Researcher: The target is the NTF2 fold immunity protein of a polymorphic toxin system component, from Hymenobacter.

Target sequence: MRTKPGLQAVLLPDQATAVTVVEPLLFRIYGKDNIVRQRPYEAYLIDGFWYVSGTLPNGCDGGVFEIILNAKDSQVLQVTHGK

Starting nanobody, numbered sequentially: EVQLQESGGGLVQAGGSLRLSCAASGSTFDFSRMGWYRQAPGKQREVVAVILSNGDTFYVDSVKGRFTISRDNAKNTVYLQMNSLKPEDTAVYYCNVRSKDYGGRQEWGKGTLVTVSS

Modelled complex:
């Protein structure tokens, strides 16, 4: 039994989708090379919001991003980046 | 550096209440978010509740309506009021903060054990 998702479907239903969607936004804001070096990302789903953040090895200078998105409609709630 | 100290854990009967506290000390007061996570034996650590710097709160479904996260910025302290406790809430509870001053990295407390008996 197959159905197409409607307009009310959850747009970011899993971690893979959430981490893929954030990159174009973050590349525009913080630079592609800066964001890619923070892979692999961490992602948590909390209360209908994806929390996606970058990582860096212990002791590395520079900051990591965190972006919080509504899983249903992909609306960005908050974007931050450490120094 | 930020140091986190949890308190308030213990043994409680189902239906009871506990209040966890997590005091942050160190060189920073600018946390973009603070939160509580828990890890039951043999399970992965899971988020319980998060509070953002603007005061917005978020909860995992299993604790909504029973747990309340709050913060006191003057004391650099985050709280978790846990009501209507259930045996499945048994876990080590960890405080977590995210600060712009540490490259946006997370800092973890040492944990406080909560045991809920039936």
């Amino acid at each position: 039994m197959r159905t197409k998702p409607g307009l009310q479907a959850v747009l970011l239903p899993d971690q893979a989708t959430a981490v893929t969607v954030v990159e174009p936004l973050l590349f525009r804001i913080y630079g592609k090379d800066n964001i890619v070096r923070q892979r692999p990302y961490e992602a948590y789903l909390i209360d209908g919001f994806w929390y996606v953040s970058g990582t860096l090895p212990n002791g590395c200078d520079g900051g990591v991003f965190e972006i919080i998105l509504n899983a249903k409609d992909s609306q960005v709630l908050q974007v931050t980046h450490g120094k | 550096e930020v140091q986190l100290q949890e308190s308030g854990g213990g043994l409680v009967q189902a239906g009871g209440s506990l209040r966890l506290s997590c005091a942050a000390s160190g060189s920073t007061f600018d946390f973009s978010r603070m939160g509580w996570y828990r890890q039951a034996p043999g399970k992965q650590r899971e988020v319980v509740a998060v509070i953002l710097s603007n005061g917005d709160t978020f909860y995992v479904d299993s604790v909504k309506g029973r747990f309340t996260i709050s913060r006191d910025n003057a004391k650099n302290t985050v709280y978790l009021q846990m009501n209507s406790l259930k045996p499945e809430d048994t876990a080590v509870y960890y405080c977590n903060v995210r600060s712009k001053d540490y490259g946006g990295r997370q800092e973890w407390g040492k944990g406080t054990l909560v045991t809920v008996s039936s």

The structures and binding effects here are computed estimates that only experiments could confirm.

In the first step, does the Asn54Gly + Asp56Ile + Phe58Leu variant bind more tightly than the starting design?

Modeller: Yes, it is predicted to bind more tightly, and becomes the running best. In CDR2, Asp56 only grazes the target's Leu77, whereas isoleucine packs against it, plausibly a better partner for a greasy side chain. Leu58 keeps phenylalanine's contacts with target Ile46, Asp47 and Phe49 but gives up Leu77. Position 54 makes no steady contact either way. The changes arrive together, so they share the credit.

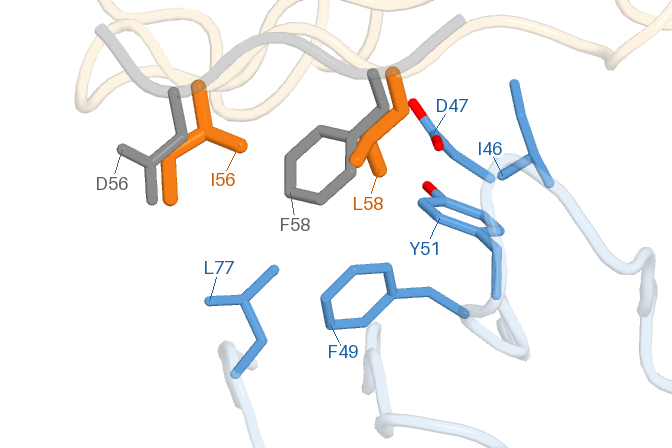
Phe58Leu and Asp56Ile near target Ile46, Asp47, Phe49 and Leu77, with old side chains gray, new ones orange and target residues blue. Here and below, any dashes link polar atoms that lie close in one sampled model; the text counts only contacts that most of the models share.

Researcher: Does the Gly104Leu variant retain less affinity than the running best?

Modeller: No, its predicted affinity is higher, and it is carried forward. Gly104 in CDR3 just brushes target Val64 and Gly82. Leucine rests against target Thr80, His81 and Gly82, so it probably helps by covering surface that glycine cannot reach.

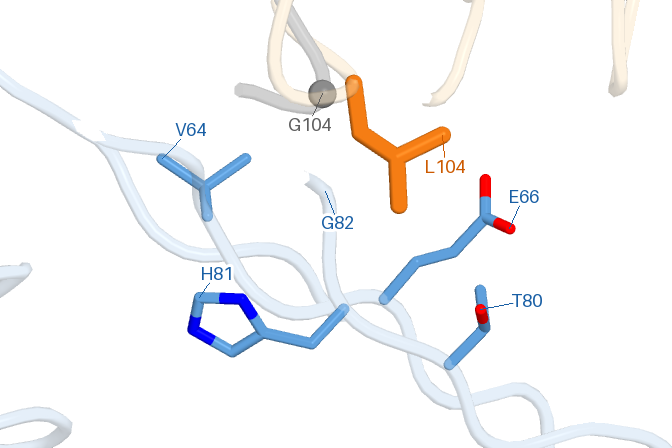
Gly104Leu with target Val64, Thr80, His81 and Gly82.

Researcher: Suppose Phe29Ser + Leu58Phe + Leu104Gly is introduced. What happens to binding?

Modeller: Predicted binding decreases, so the running best stands. Position 29 in CDR1 has no lasting contact before or after. Phe58 adds contacts with target Tyr51 and Leu77, but the binder's Tyr59 loses a backbone hydrogen bond to target Asp47, and Gly104 abandons leucine's packing. That last loss fits the previous step, though it is not isolated here.

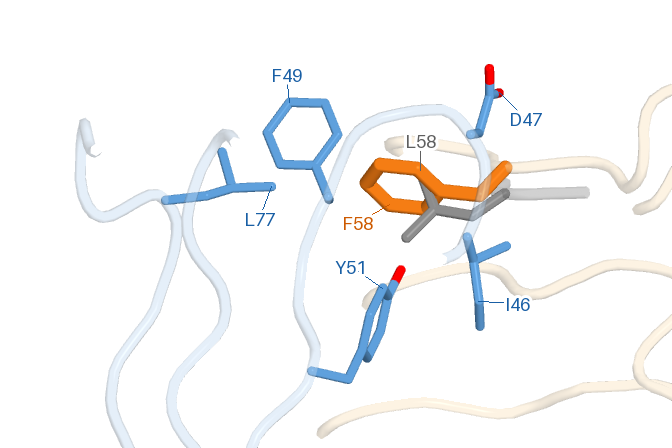
Leu58Phe with target Ile46, Asp47, Phe49, Tyr51 and Leu77.

Researcher: Does Arg33Pro + Arg98Gln + Leu104Tyr bind more tightly than the running best?

Modeller: No, far less tightly in the prediction, and the nanobody docks differently. Arg33 in CDR1 hydrogen-bonds to target Tyr44 and lies against Tyr51. Arg98 in CDR3 forms a salt bridge with target Glu42 and hydrogen-bonds to Tyr51 and Ser53. Their replacements lose these interactions and settle against target Tyr44, while Tyr104 moves to target Gln15, Val19 and Tyr41. The new contacts evidently do not compensate.

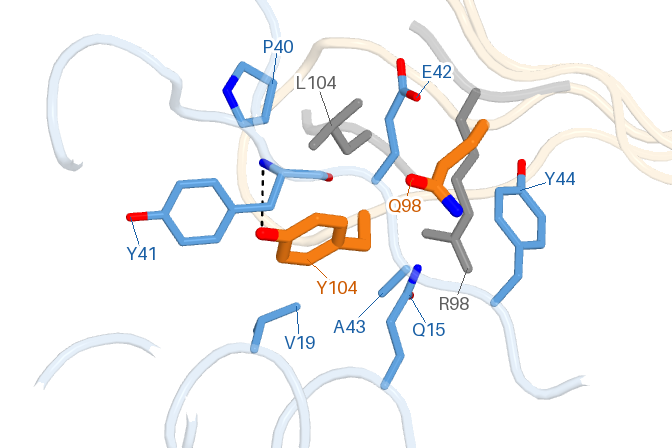
Leu104Tyr and Arg98Gln with target Gln15, Val19, Tyr41 and Tyr44, the old binder laid onto the new pose.

Researcher: Does Leu58Glu + Arg98Ile retain less affinity than the running best?

Modeller: Yes, much less is predicted, and no reliable binding position emerges. Glutamate would put a negative charge beside the target's hydrophobic Ile46 and Phe49 and its acidic Asp47. Isoleucine cannot reproduce Arg98's salt bridge or hydrogen bonds. Either change could be responsible.

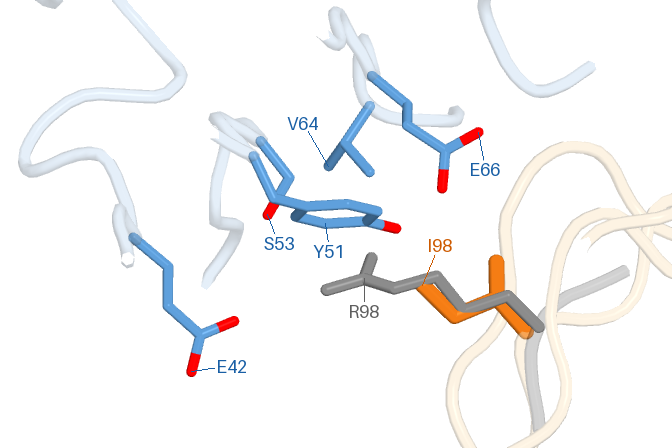
Arg98Ile with target Glu42, Tyr51 and Ser53, the variant laid onto the earlier design's pose.

Researcher: What happens to binding with Arg98Gln alone?

Modeller: Predicted binding falls sharply, again without a trustworthy pose. Here the effect belongs to a single change. Glutamine is polar, but shorter and uncharged, and apparently cannot take over arginine's links to target Glu42, Tyr51 and Ser53 in this arrangement of the interface.

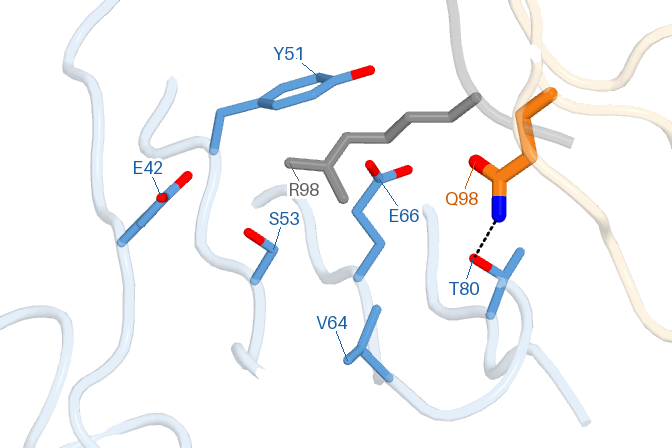
Arg98Gln with target Glu42, Tyr51 and Ser53.

Researcher: Does Ile56Thr + Arg105Phe bind more tightly than the running best?

Modeller: No, it is modelled as binding far less tightly, in a shifted pose. The smaller, more polar Thr56 hardly reaches target Leu77. Arg105 in CDR3 lies against target Leu56 and hydrogen-bonds to the backbone of Cys60 and Gly62. Phenylalanine cannot donate those bonds and finds no steady partner. Weakening both loops at once may explain the drop.

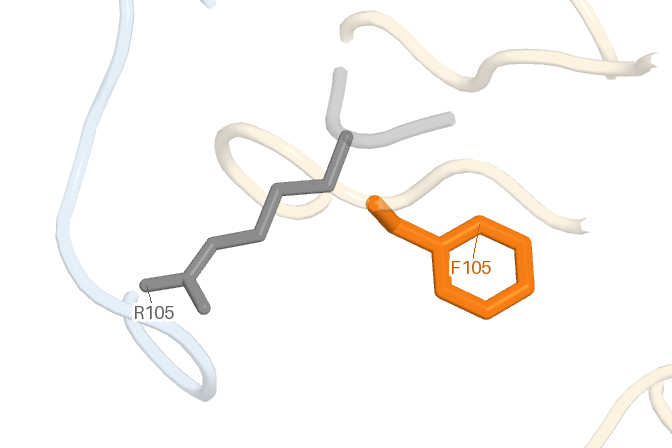
Arg105Phe, with the old binder laid onto the new pose and no target residue near enough to draw.

Researcher: Does Val50Lys + Leu52Ser + Leu58Gln retain less affinity than the running best?

Modeller: Yes, far less by prediction, with no dependable pose. In the running best these CDR2 residues all meet hydrophobic target side chains: Val50 touches Ile46, Leu52 touches Ile68, and Leu58 touches Ile46 and Phe49. Charged or polar replacements would be costly to bury there, which probably undoes the patch, though their separate effects are unknown.

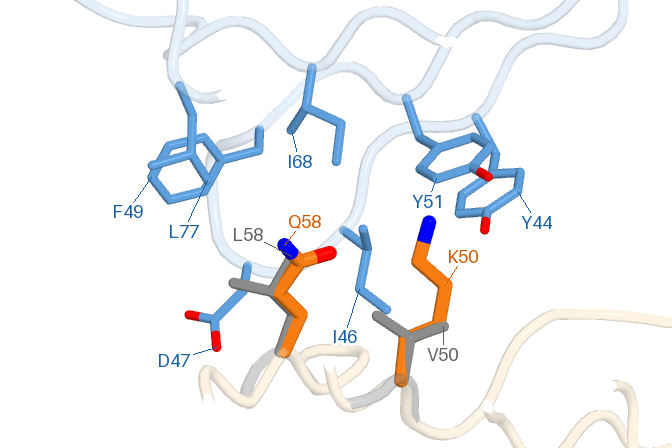
Leu58Gln and Val50Lys with target Ile46, Asp47, Phe49 and Ile68, the variant laid onto the earlier design's pose.

Researcher: Suppose the changes are Tyr59Trp + Lys100Thr + Arg105Val. What happens to binding?

Modeller: Computed binding decreases greatly, and the pose shifts. Tyr59 in CDR2 bonds to target Asp47 through its backbone, whereas Trp59 barely reaches it. In CDR3, Thr100 trades lysine's backbone bond with target Lys83 for one with Val64, and Val105 loses arginine's contacts. The binder's Asp61 also ends up near target Asp47, where the like charges may repel.

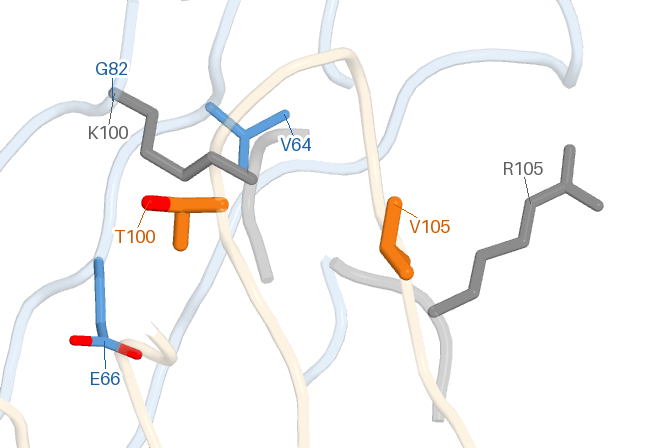
Lys100Thr and Arg105Val with target Val64, Glu66 and Gly82, the old binder laid onto the new pose.

Researcher: Does Arg33Met + Arg105Tyr bind more tightly than the running best?

Modeller: No, less tightly according to the prediction, and the pose moves. Met33 still lies against target Tyr51 but lacks the hydrogen bond to Tyr44. Tyr105 touches target Asn58 instead of bonding to the backbone of Cys60 and Gly62. Both replacements offer bulk, so the missing charge and hydrogen bonds may be what matters.

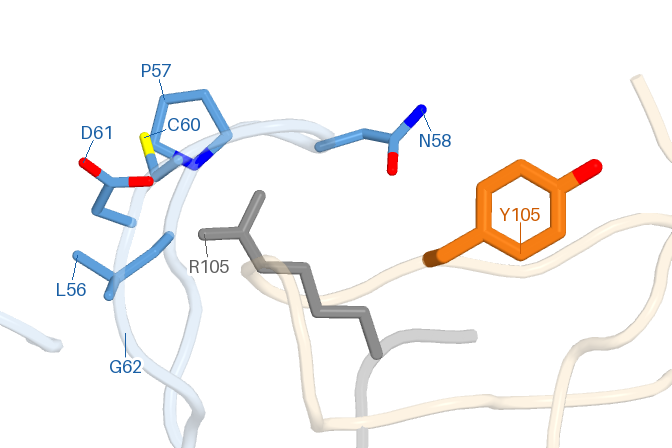
Arg105Tyr with target Leu56, Asn58, Cys60 and Gly62.

Researcher: Does Thr28Ile + Leu104Gly + Gln106Glu retain less affinity than the running best?

Modeller: Yes, it is expected to retain less. Position 28 in CDR1 has no steady contact in either form. Gly104 again gives up the packing on target Thr80, His81 and Gly82. In CDR3, Gln106 hydrogen-bonds to target Glu42, and glutamate turns that into a meeting of like charges. Lost packing and repulsion could both contribute.

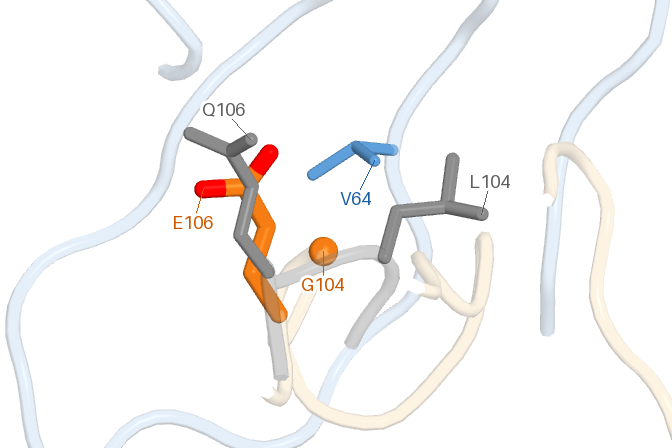
Leu104Gly and Gln106Glu with target Val64, the old binder laid onto the new pose.

Researcher: What happens to binding if Ile56Phe + Tyr59Gly goes in?

Modeller: Binding decreases in the prediction. Phe56 keeps the contact with target Leu77 and adds Phe49, but Gly59 loses the backbone bonds to target Asp47, and the binder's Val50 leaves target Ile46. Tyrosine may hold that stretch of backbone in place, since the bonds also vanish with tryptophan. Phe56 cannot be judged separately.

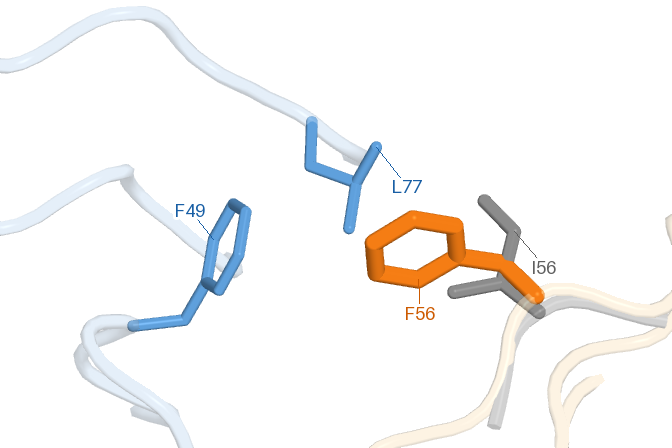
Ile56Phe with target Phe49 and Leu77.

Researcher: Does Arg98Ser + Asp101Leu + Arg105Gly bind more tightly than the running best?

Modeller: No, predicted binding is far weaker, and no convincing pose is found. These changes remove the CDR3 side chains that form salt bridges, Arg98 with target Glu42 and Asp101 with target Lys83, along with Arg105's bonds to the target backbone. That is probably too much to lose with nothing evident in return.

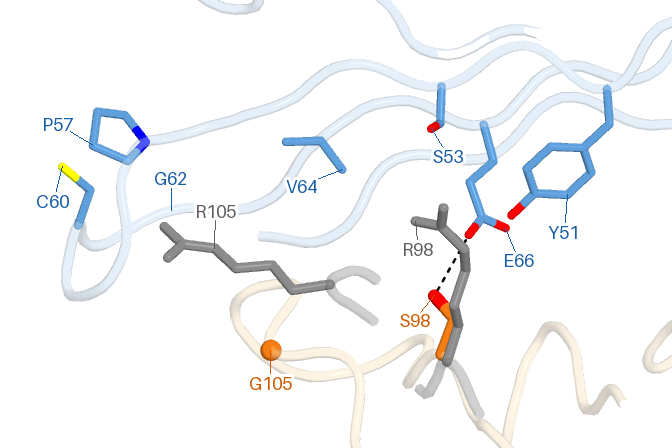
Arg98Ser and Arg105Gly with target Tyr51, Ser53, Cys60 and Gly62.

Researcher: Does Val50Ile + Arg98Gly retain less affinity than the running best?

Modeller: No, it is predicted to hold more, and becomes the running best. Ile50 packs against target Ile46, as valine does, with a slightly larger side chain. Gly98 gives up arginine's network and only skims target Glu66. Elsewhere, the binder's Arg33 gains a salt bridge with target Glu66, the Ser32 backbone bonds to target Gln78, and framework Tyr37 packs against target Tyr44. Meanwhile CDR3 loses backbone bonds to target Val64 and Lys83.

So Arg98 is dispensable in this combination, although the glutamine, isoleucine and serine variants fare badly. Glycine may leave room for the interface to resettle, or Ile50 may compensate. The contacts do not decide between these explanations.

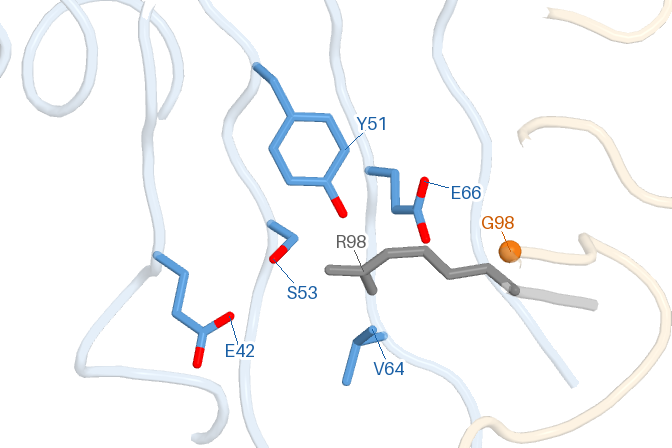
Arg98Gly with target Glu42, Tyr51, Ser53 and Glu66.

Researcher: Suppose Leu104Gly is made on this design. What happens to binding?

Modeller: Predicted binding stays about the same, and the running best keeps its leucine. Neither residue contacts the target steadily now. Leucine's earlier benefit seems to depend on CDR3 placing it against target Thr80, His81 and Gly82.

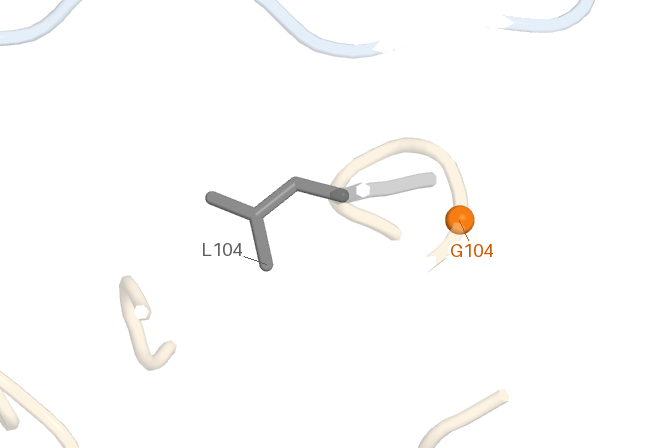
Leu104Gly, with the old binder laid onto the new pose and no target residue within drawing range.

Researcher: Does Gly54Ser + Gln106Phe bind more tightly than the running best?

Modeller: No, about as tightly by prediction, so it is not adopted. Position 54 stays clear of the target. Gln106 now only grazes target Glu42, Gly54 and Val64, and phenylalanine finds no steady contact, so there seems little to lose or gain.

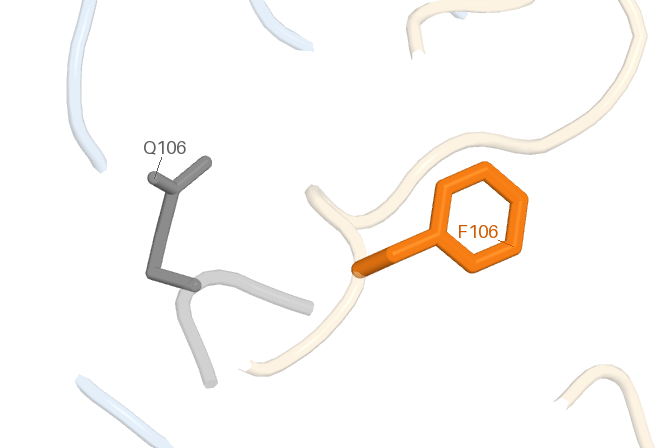
Gln106Phe, with the old binder laid onto the new pose and no target residue close enough to show.

Researcher: Which design is best overall?

Modeller: The one carrying Val50Ile + Asn54Gly + Asp56Ile + Phe58Leu + Arg98Gly + Gly104Leu. It is predicted to bind far better than the start, with a confidently modelled interface.

Final sequence: EVQLQESGGGLVQAGGSLRLSCAASGSTFDFSRMGWYRQAPGKQREVVAIILSGGITLYVDSVKGRFTISRDNAKNTVYLQMNSLKPEDTAVYYCNVGSKDYGLRQEWGKGTLVTVSS

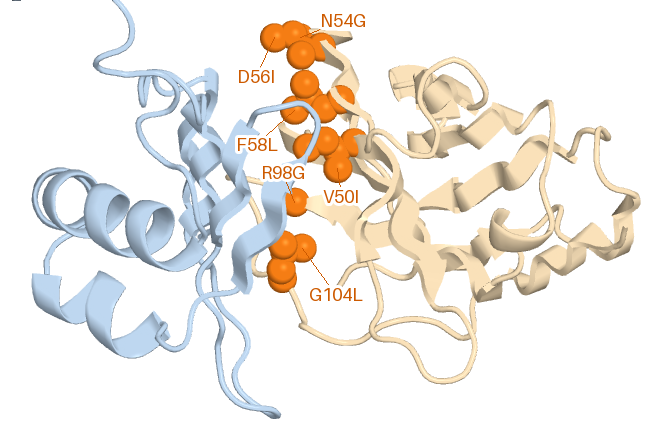
The whole final complex, with the target pale blue, the binder pale orange and side chains that differ from the start as orange spheres.

Researcher: What does this target want from a binder?

Modeller: The predictions favor hydrophobic side chains over the target's exposed strands. The binder's Ile50, Leu52, Ile56 and Leu58, helped by framework Val47 and Val60, cover target Ile46, Phe49, Ile68 and Leu77. Around that patch they favor matched polar partners: binder Arg33 with target Glu66, Lys64 and the Tyr59 backbone with target Asp47, Tyr37 with target Tyr44, and the Ser32 backbone with target Gln78.

CDR3 depends on context. While it grips the target, the predictions favor Arg98, Leu104 and probably Arg105. With Ile50 and Gly98, the loop recedes, and positions 104 and 106 tolerate the changes tried.

The predictions argue against polar or charged residues in the hydrophobic patch, acidic side chains beside target Glu42 or Asp47, and replacing Arg33 or Tyr59, though these warnings all rest on combined changes.